A tryptophan stood out on the surface we are going to look at, the one aromatic side chain in a mostly helical site full of glutamates, aspartates, glutamines and lysines. The site belonged to a bacteriocin immunity protein from bacteria, and the binder was a nanobody of 116 residues.

Here is the target sequence: MNNNKKNQYLEMFLDIADELLQEQKIKSRRDFSSRYLNKCSNYIGSLVYQDKKPSIASGWTLFVNLNRQKQLPQWQKKLSDTLYNMALKD

And here is the starting nanobody: QVQLVESGGGLVRTGGSLRLSCAASGSISGSSRFKWYRQAPGLQREWIATISPSGSTYYASSVEGRFTGSRENEETVYLYLNNLEPEDTAVYYCEVFVIRSGQTYWGQGTQVTVSS

Co-folded model of the target and the binder:
Amino acid sequence: MNNNKKNQYLEMFLDIADELLQEQKIKSRRDFSSRYLNKCSNYIGSLVYQDKKPSIASGWTLFVNLNRQKQLPQWQKKLSDTLYNMALKD
Amino acid sequence: QVQLVESGGGLVRTGGSLRLSCAASGSISGSSRFKWYRQAPGLQREWIATISPSGSTYYASSVEGRFTGSRENEETVYLYLNNLEPEDTAVYYCEVFVIRSGQTYWGQGTQVTVSS
């Protein structure tokens, strides 16, 4: 089974990183991990390799960093909706 | 050398539909991220849609629910324009960001005109 179709939460993180890369706000996914997720630089790459979900906490950290820097308002909305829905499912 | 060509524009009546295409003339090495913009006369260019490398789509609020983007492959995407209104009259542009190279390319645009 193609696992990349099942991990939509990780895909959202990667899509946001690609937007920031295109806008030249970050230089790499390693830069994304440290500056936007407050994790070690290999965090997002490790999740991709292991096909694991980012933590819910890292999702809110990403939202806060985008919001504080007034970046990607359309992504802020989609991310917060996703996080709220994940919390409701709990 | 990537050259983008938009097509599918034209004149349509209010309530009508069009399909716009954006195709790269050469192969894109690696993943691509496409965006659609439009520019009406006298206005600033407006982002309207993004089509991610994974095929996920994102829209400006002004077009969400009416416009649908899709990806055929790394070189070609579409924008389906439904329930068109005169306010949708604009030149529609596509943009591709080639992630591996960090390069951005623009098309020449295709005119969409919506008559009342």

All the structures and effects you will hear about were computed, and none was measured in an experiment. Residues are numbered sequentially along each chain, without an antibody numbering scheme.

At the start, the nanobody's CDR1 supplied positive charge: R33 formed salt bridges with the target's D15 and E19, and K35 with E19. From CDR2, Y58 reached the target's D15, K78 and that tryptophan, W75. From CDR3, E95 and F97 met the target around L21 and Q22. A script chose the changes, and each variant was compared with the best design up to that point, which I will call the parent sequence.

## Variant 1: position 58

We began in CDR2, with Y to P at position 58. The tyrosine had hydrogen-bonded to the target's D15 while resting against W75 and K78.

Predicted binding was reduced, and the nanobody could no longer be placed reliably on the target. Proline has neither an aromatic face nor a hydroxyl, and it constrains the backbone, so any of these differences could have mattered.

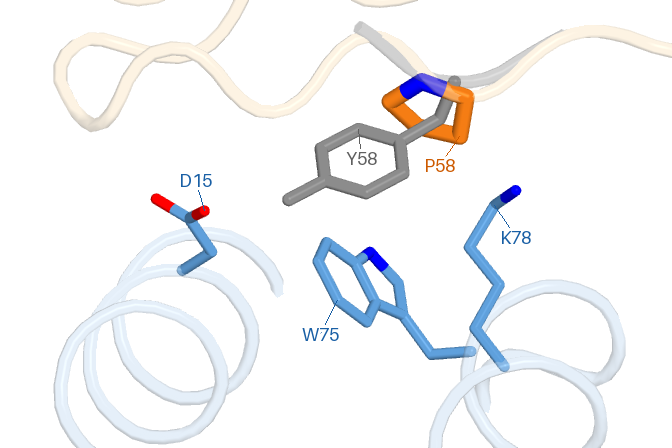
Y to P at position 58, laid onto the parent's pose near the target's D15, W75 and K78, with the old side chain gray, the new one orange and target residues blue. Each close-up shows one of several predicted models, with close polar atoms joined by dashes; the discussion ignores those that don't recur across predictions.

## Variant 2: positions 98 and 102

Two changes came together in CDR3, V to L at position 98 and G to Q at position 102. Neither original residue had a consistent contact with the target.

The predicted effect was negative, and no dependable binding mode emerged. The contacts did not explain this. The loop's shape may have been disturbed, but we could not tell by which change.

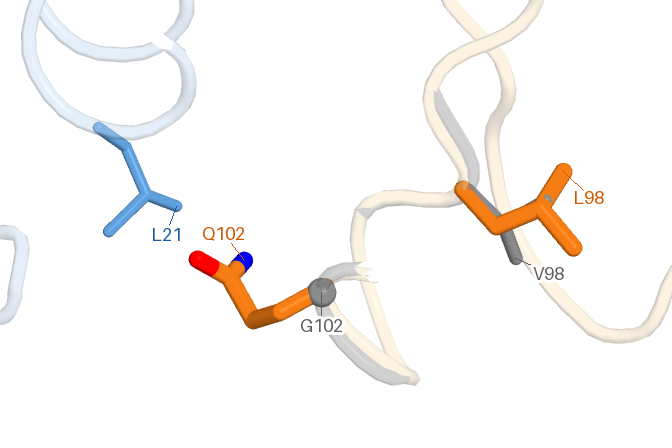
V to L at position 98 and G to Q at position 102, overlaid on the parent's pose with the target's L21.

## Variant 3: position 58

Next came Y to R at position 58, replacing the ring that lay on the target's W75 and K78 and the hydroxyl that bonded to D15.

The modelled interaction got weaker, and the position of the nanobody became uncertain. Arginine could in principle pair with an aspartate, but it probably matched the packing of the ring poorly, and it would bring positive charge close to the target's K78.

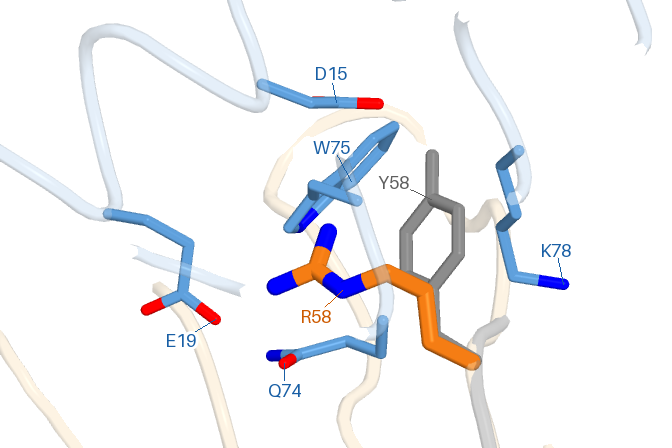
Y to R at position 58, overlaid on the parent's pose among the target's D15, E19, W75 and K78.

## Variant 4: position 97

In CDR3, the change was F to L at position 97. The phenylalanine had sat against the target's L21 and Q22.

Predicted affinity was lower, with no trustworthy pose to inspect. Leucine is also hydrophobic, which suggested that this patch needed the size or flatness of the ring as well.

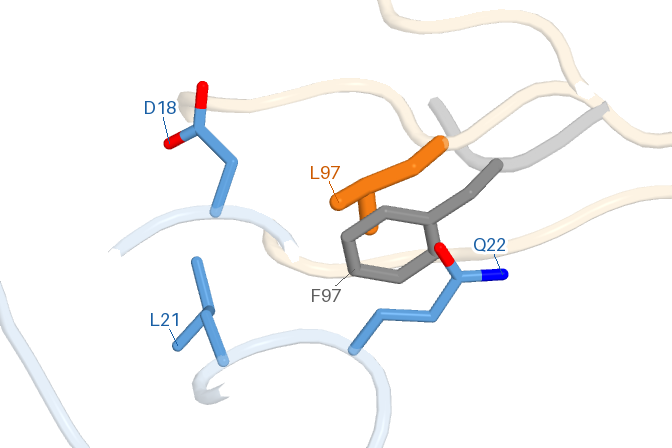
F to L at position 97, with the target's D18, L21 and Q22.

## Variant 5: position 33

Then we had R to N at position 33, in CDR1. Besides its salt bridges to the target's D15 and E19, the arginine had leaned on D18 and E19.

Predicted binding was reduced, and the complex was left poorly defined. Asparagine is short and neutral, so it presumably lacked both the reach and the charge for this acidic stretch of helix.

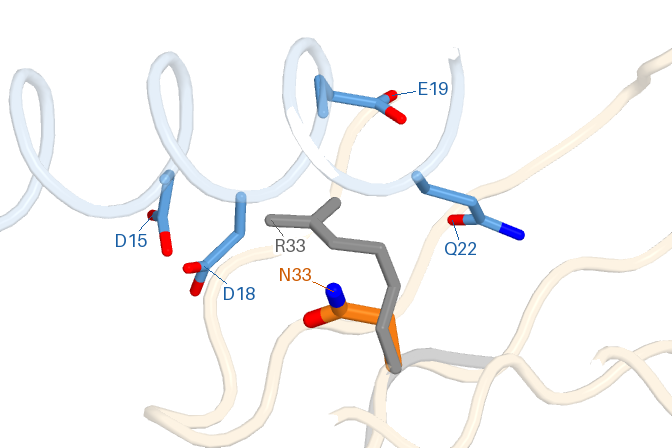
R to N at position 33, overlaid on the parent's pose beside the target's D15, D18, E19 and Q22.

## Variant 6: positions 58 and 100

This variant combined Y to E at position 58 with R to D at position 100. The tyrosine had linked the target's D15, W75 and K78, while the CDR3 arginine had no regular partner on the target.

The predicted effect was negative, and the nanobody found no convincing orientation. Both changes made it more negative opposite an acidic surface, and one also removed the ring. Their shares could not be separated.

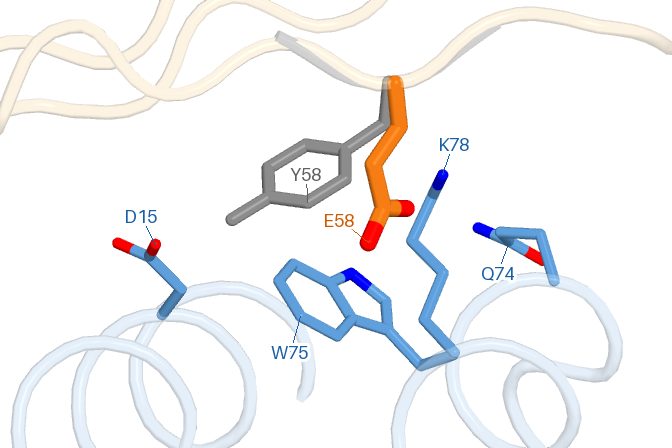
Y to E at position 58, overlaid on the parent's pose near the target's D15, Q74, W75 and K78.

## Variant 7: position 50

Here the change was T to L at position 50, in CDR2. The threonine had only grazed the target's E19.

The modelled interaction got stronger. The leucine settled against the target's W75, probably because a longer nonpolar side chain could reach the indole ring and cover some of it. L50 entered the parent sequence.

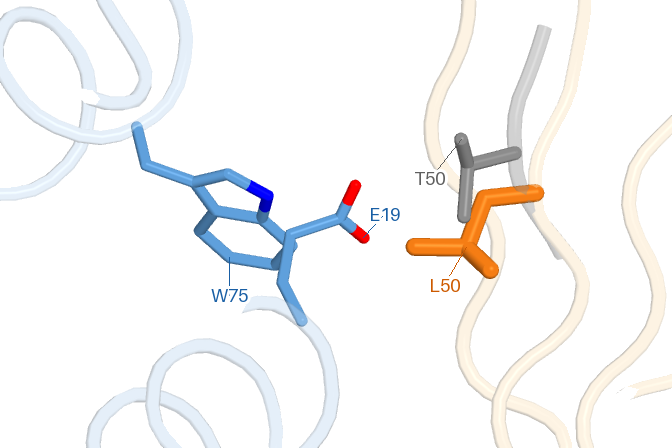
T to L at position 50, with the target's E19 and W75.

## Variant 8: positions 53 and 58

Two serines came in together, through P to S at position 53 and Y to S at position 58. The proline had brushed the target's D15 and D18. The tyrosine now packed against D15 as well as bonding to it, and still lay on W75 and K78.

Predicted affinity was much lower, and no reliable pose remained. Serine keeps a hydroxyl, but on far too short a side chain to stand in for tyrosine. Losing the proline may also have loosened CDR2.

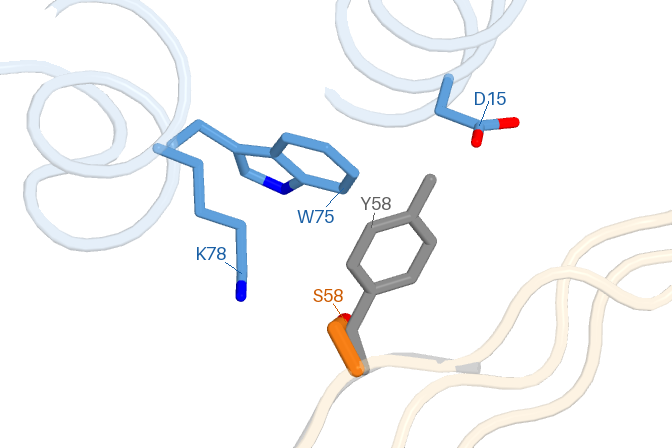
Y to S at position 58, overlaid on the parent's pose with the target's D15, W75 and K78.

## Variant 9: positions 56 and 102

Now take S to N at position 56, together with G to R at position 102. The serine had been in marginal contact with the target's D15, and the glycine had made no lasting contact.

Predicted binding was greatly improved. N56 hydrogen-bonded to the target's D15, while R102 lay against L21 and bonded to the backbone of K27. Elsewhere, the nanobody's S54 gained a hydrogen bond to the target's E11, T104 gained one to Q22, and I99 came to rest on D18, although R33 lost its packing against D18 and E19.

The longer side chains seemed to anchor both ends of the site, but neither change could claim the credit alone. Both were carried forward.

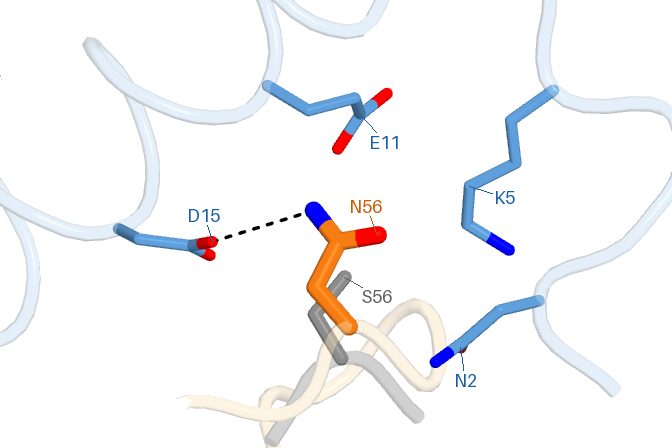
S to N at position 56, near the target's E11 and D15.

## Variant 10: positions 55 and 56

Within CDR2, G to D at position 55 accompanied N to Q at position 56. The glycine had just skimmed the target's N2, and the asparagine had bonded to D15.

The predicted effect was positive. Q56 kept the hydrogen bond and also lay along the target's Q8 and E11, and the nanobody's framework residue W47 gained contact with K78. D55 had no persistent partner. Glutamine's extra methylene offered a plausible explanation, though it was not tested alone. Both changes joined the parent sequence.

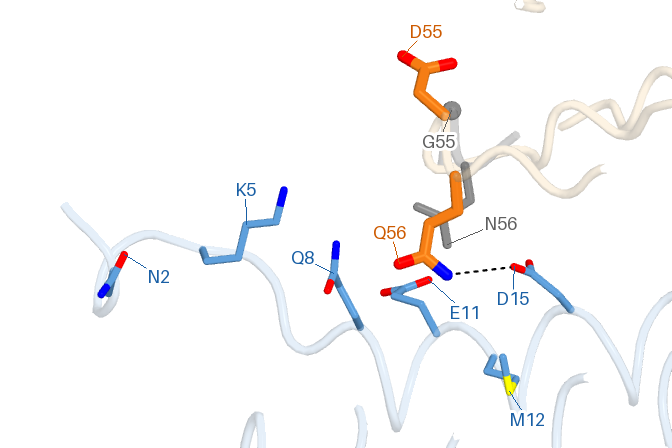
G to D at position 55 and N to Q at position 56, with the target's N2, Q8, E11 and D15.

## Variant 11: position 99

Back in CDR3, we had I to F at position 99, where the isoleucine had rested on the target's D18.

The modelled interaction got much weaker. The phenylalanine still touched D18, but the nanobody's L50 lost the target's W75, Q56 lost Q8, and F97 lost L21. Losses so widely spread suggested that the bulkier ring had shifted the whole nanobody.

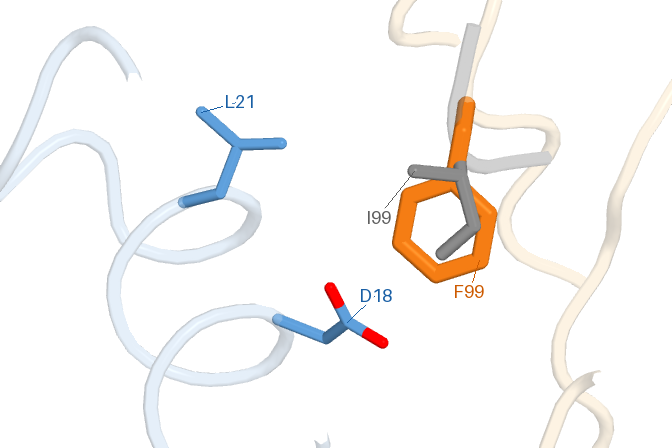
I to F at position 99, beside the target's D18 and L21.

## Variant 12: positions 56 and 59

This pair was Q to R at position 56 and Y to F at position 59. The glutamine had contacted the target's Q8, E11 and D15, and the tyrosine had hydrogen-bonded through its backbone to K78.

Predicted binding was reduced. Locally R56 looked attractive, with a salt bridge to the target's D15, a hydrogen bond to Q8, and packing along Q8 and E11. But F59 hardly reached K78, and the nanobody's W47 and L50 came away from the target's K78 and W75. The losses on that helix apparently outweighed the new salt bridge, whichever change caused them.

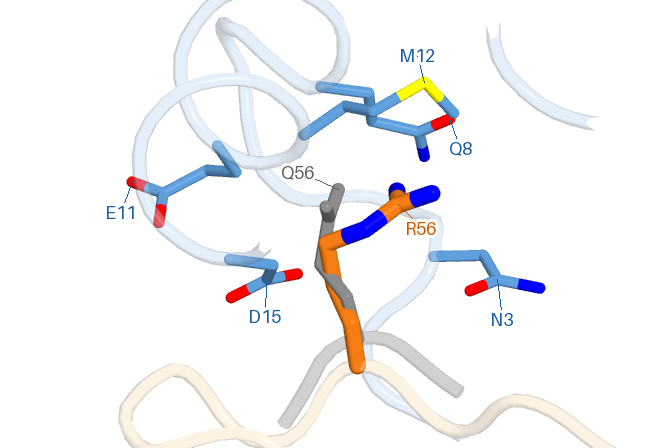
Q to R at position 56, among the target's Q8, E11, M12 and D15.

## Variant 13: positions 58 and 102

Here Y to H at position 58 came with R to G at position 102. The tyrosine had spanned the target's D15, W75 and K78, and the arginine had held L21 and the K27 backbone.

Predicted affinity was far lower, and the docking became unreliable. Histidine is aromatic but shorter than tyrosine, and glycine has no side chain, so two separate anchors were probably compromised at once.

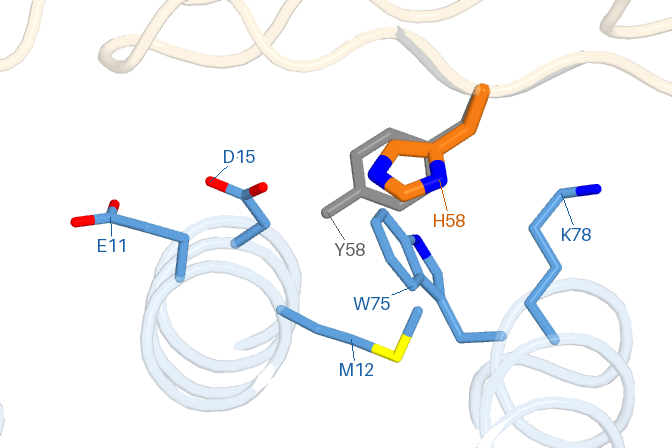
Y to H at position 58, overlaid on the parent's pose near the target's D15, W75 and K78.

## Variant 14: position 95

Next was E to D at position 95, in CDR3. The glutamate had hydrogen-bonded to the target's Q22.

The modelled interaction got weaker. Aspartate made only a faint contact with Q22, although the nanobody's R33 regained its packing on the target's E19. With the charge unchanged, the shorter reach was the likely cause.

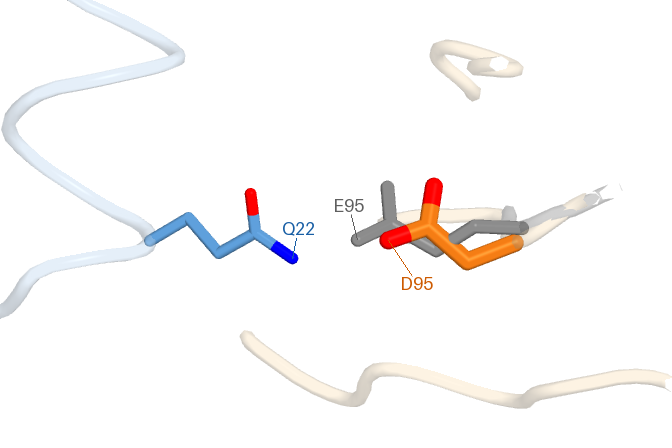
E to D at position 95, with the target's Q22.

## Variant 15: position 95

At the same spot, E to L at position 95 put a nonpolar side chain in place of the carboxylate that had bonded to the target's Q22.

The predicted effect was strongly negative. Leucine scarcely met Q22, and the nanobody's T104 lost its hydrogen bond to that residue too. Its W47 and Q56 slipped off the target's K78 and E11, while R33 regained packing on D18 and E19. Taken with the aspartate, this suggested that the position needed both length and a hydrogen-bond acceptor.

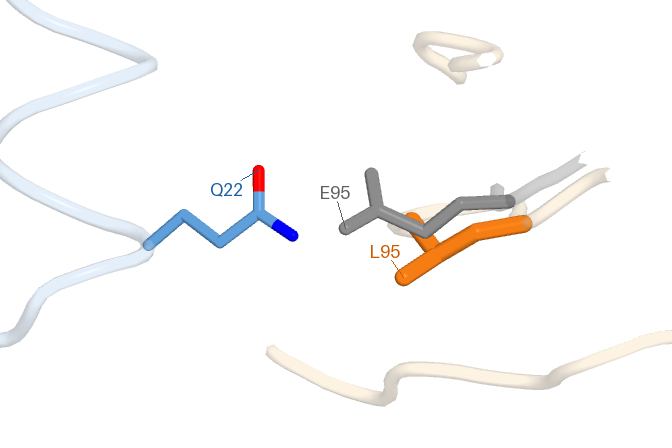
E to L at position 95, with the target's Q22.

## Variant 16: position 58

Y to R at position 58 came up again, this time in the newer parent sequence, where the tyrosine still joined the target's D15, W75 and K78.

Predicted binding was greatly reduced, and no credible pose was found. The contacts gained around it evidently could not make up for the missing tyrosine.

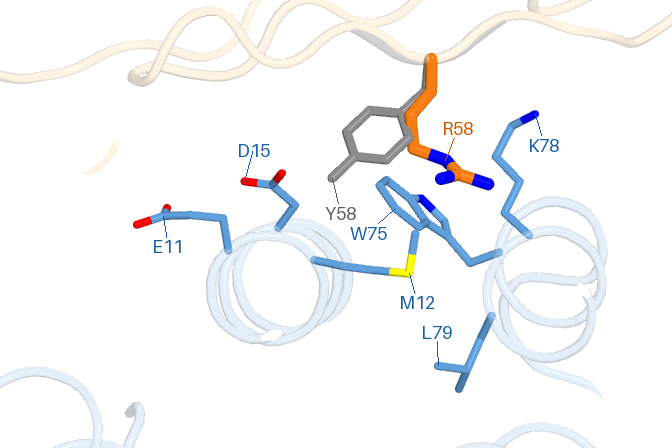
Y to R at position 58, overlaid on the parent's pose with the target's M12, D15, W75 and K78.

## What this target wanted

The best design overall was variant 10. Relative to the start, it carried T to L at position 50, G to D at position 55, S to Q at position 56 and G to R at position 102. Its predicted affinity was much higher, and its interface was modelled with confidence.

Here is its sequence: QVQLVESGGGLVRTGGSLRLSCAASGSISGSSRFKWYRQAPGLQREWIALISPSDQTYYASSVEGRFTGSRENEETVYLYLNNLEPEDTAVYYCEVFVIRSRQTYWGQGTQVTVSS

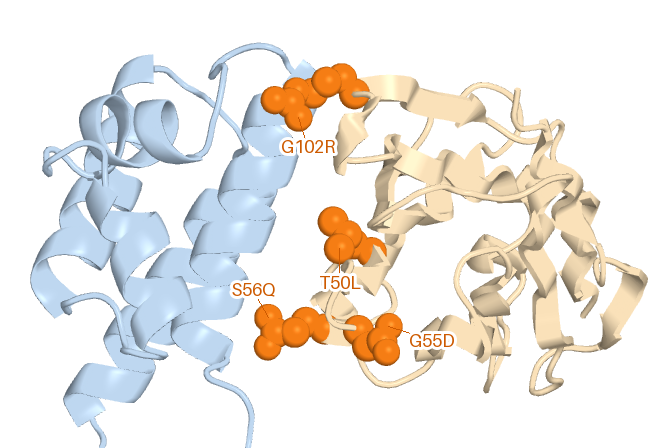
The whole final complex, with the target pale blue, the nanobody pale orange and the side chains that differ from the start as orange spheres.

So what did the predictions favor? First, they favored tyrosine at the nanobody's position 58, with its ring on the target's W75 and K78 and its hydroxyl available to D15. Every variant that replaced it fared worse. Nearby, they favored a nonpolar leucine at position 50 against the target's W75, with the nanobody's W47 and the Y59 backbone holding the target's K78.

Along the acidic helix, they favored positive charge from the nanobody's R33 and K35 facing the target's E19, and neutral hydrogen-bonding side chains, S54 and Q56, facing E11 and D15. Around the target's L21 and Q22, the preferred nanobody residues were an aromatic ring at 97, a full-length glutamate at 95, a hydroxyl at 104 and an arginine at 102 reaching the target's K27 backbone. The support for Q56 and R102 came only from paired changes.

The things to avoid, by these predictions, were giving up the ring at 58 or 97, trading the arginine at 33 for a short neutral residue, shortening or removing the carboxylate at 95, and putting a bulky ring at 99. Even a new salt bridge went with lower predicted affinity when the hold on the target's W75 and K78 loosened.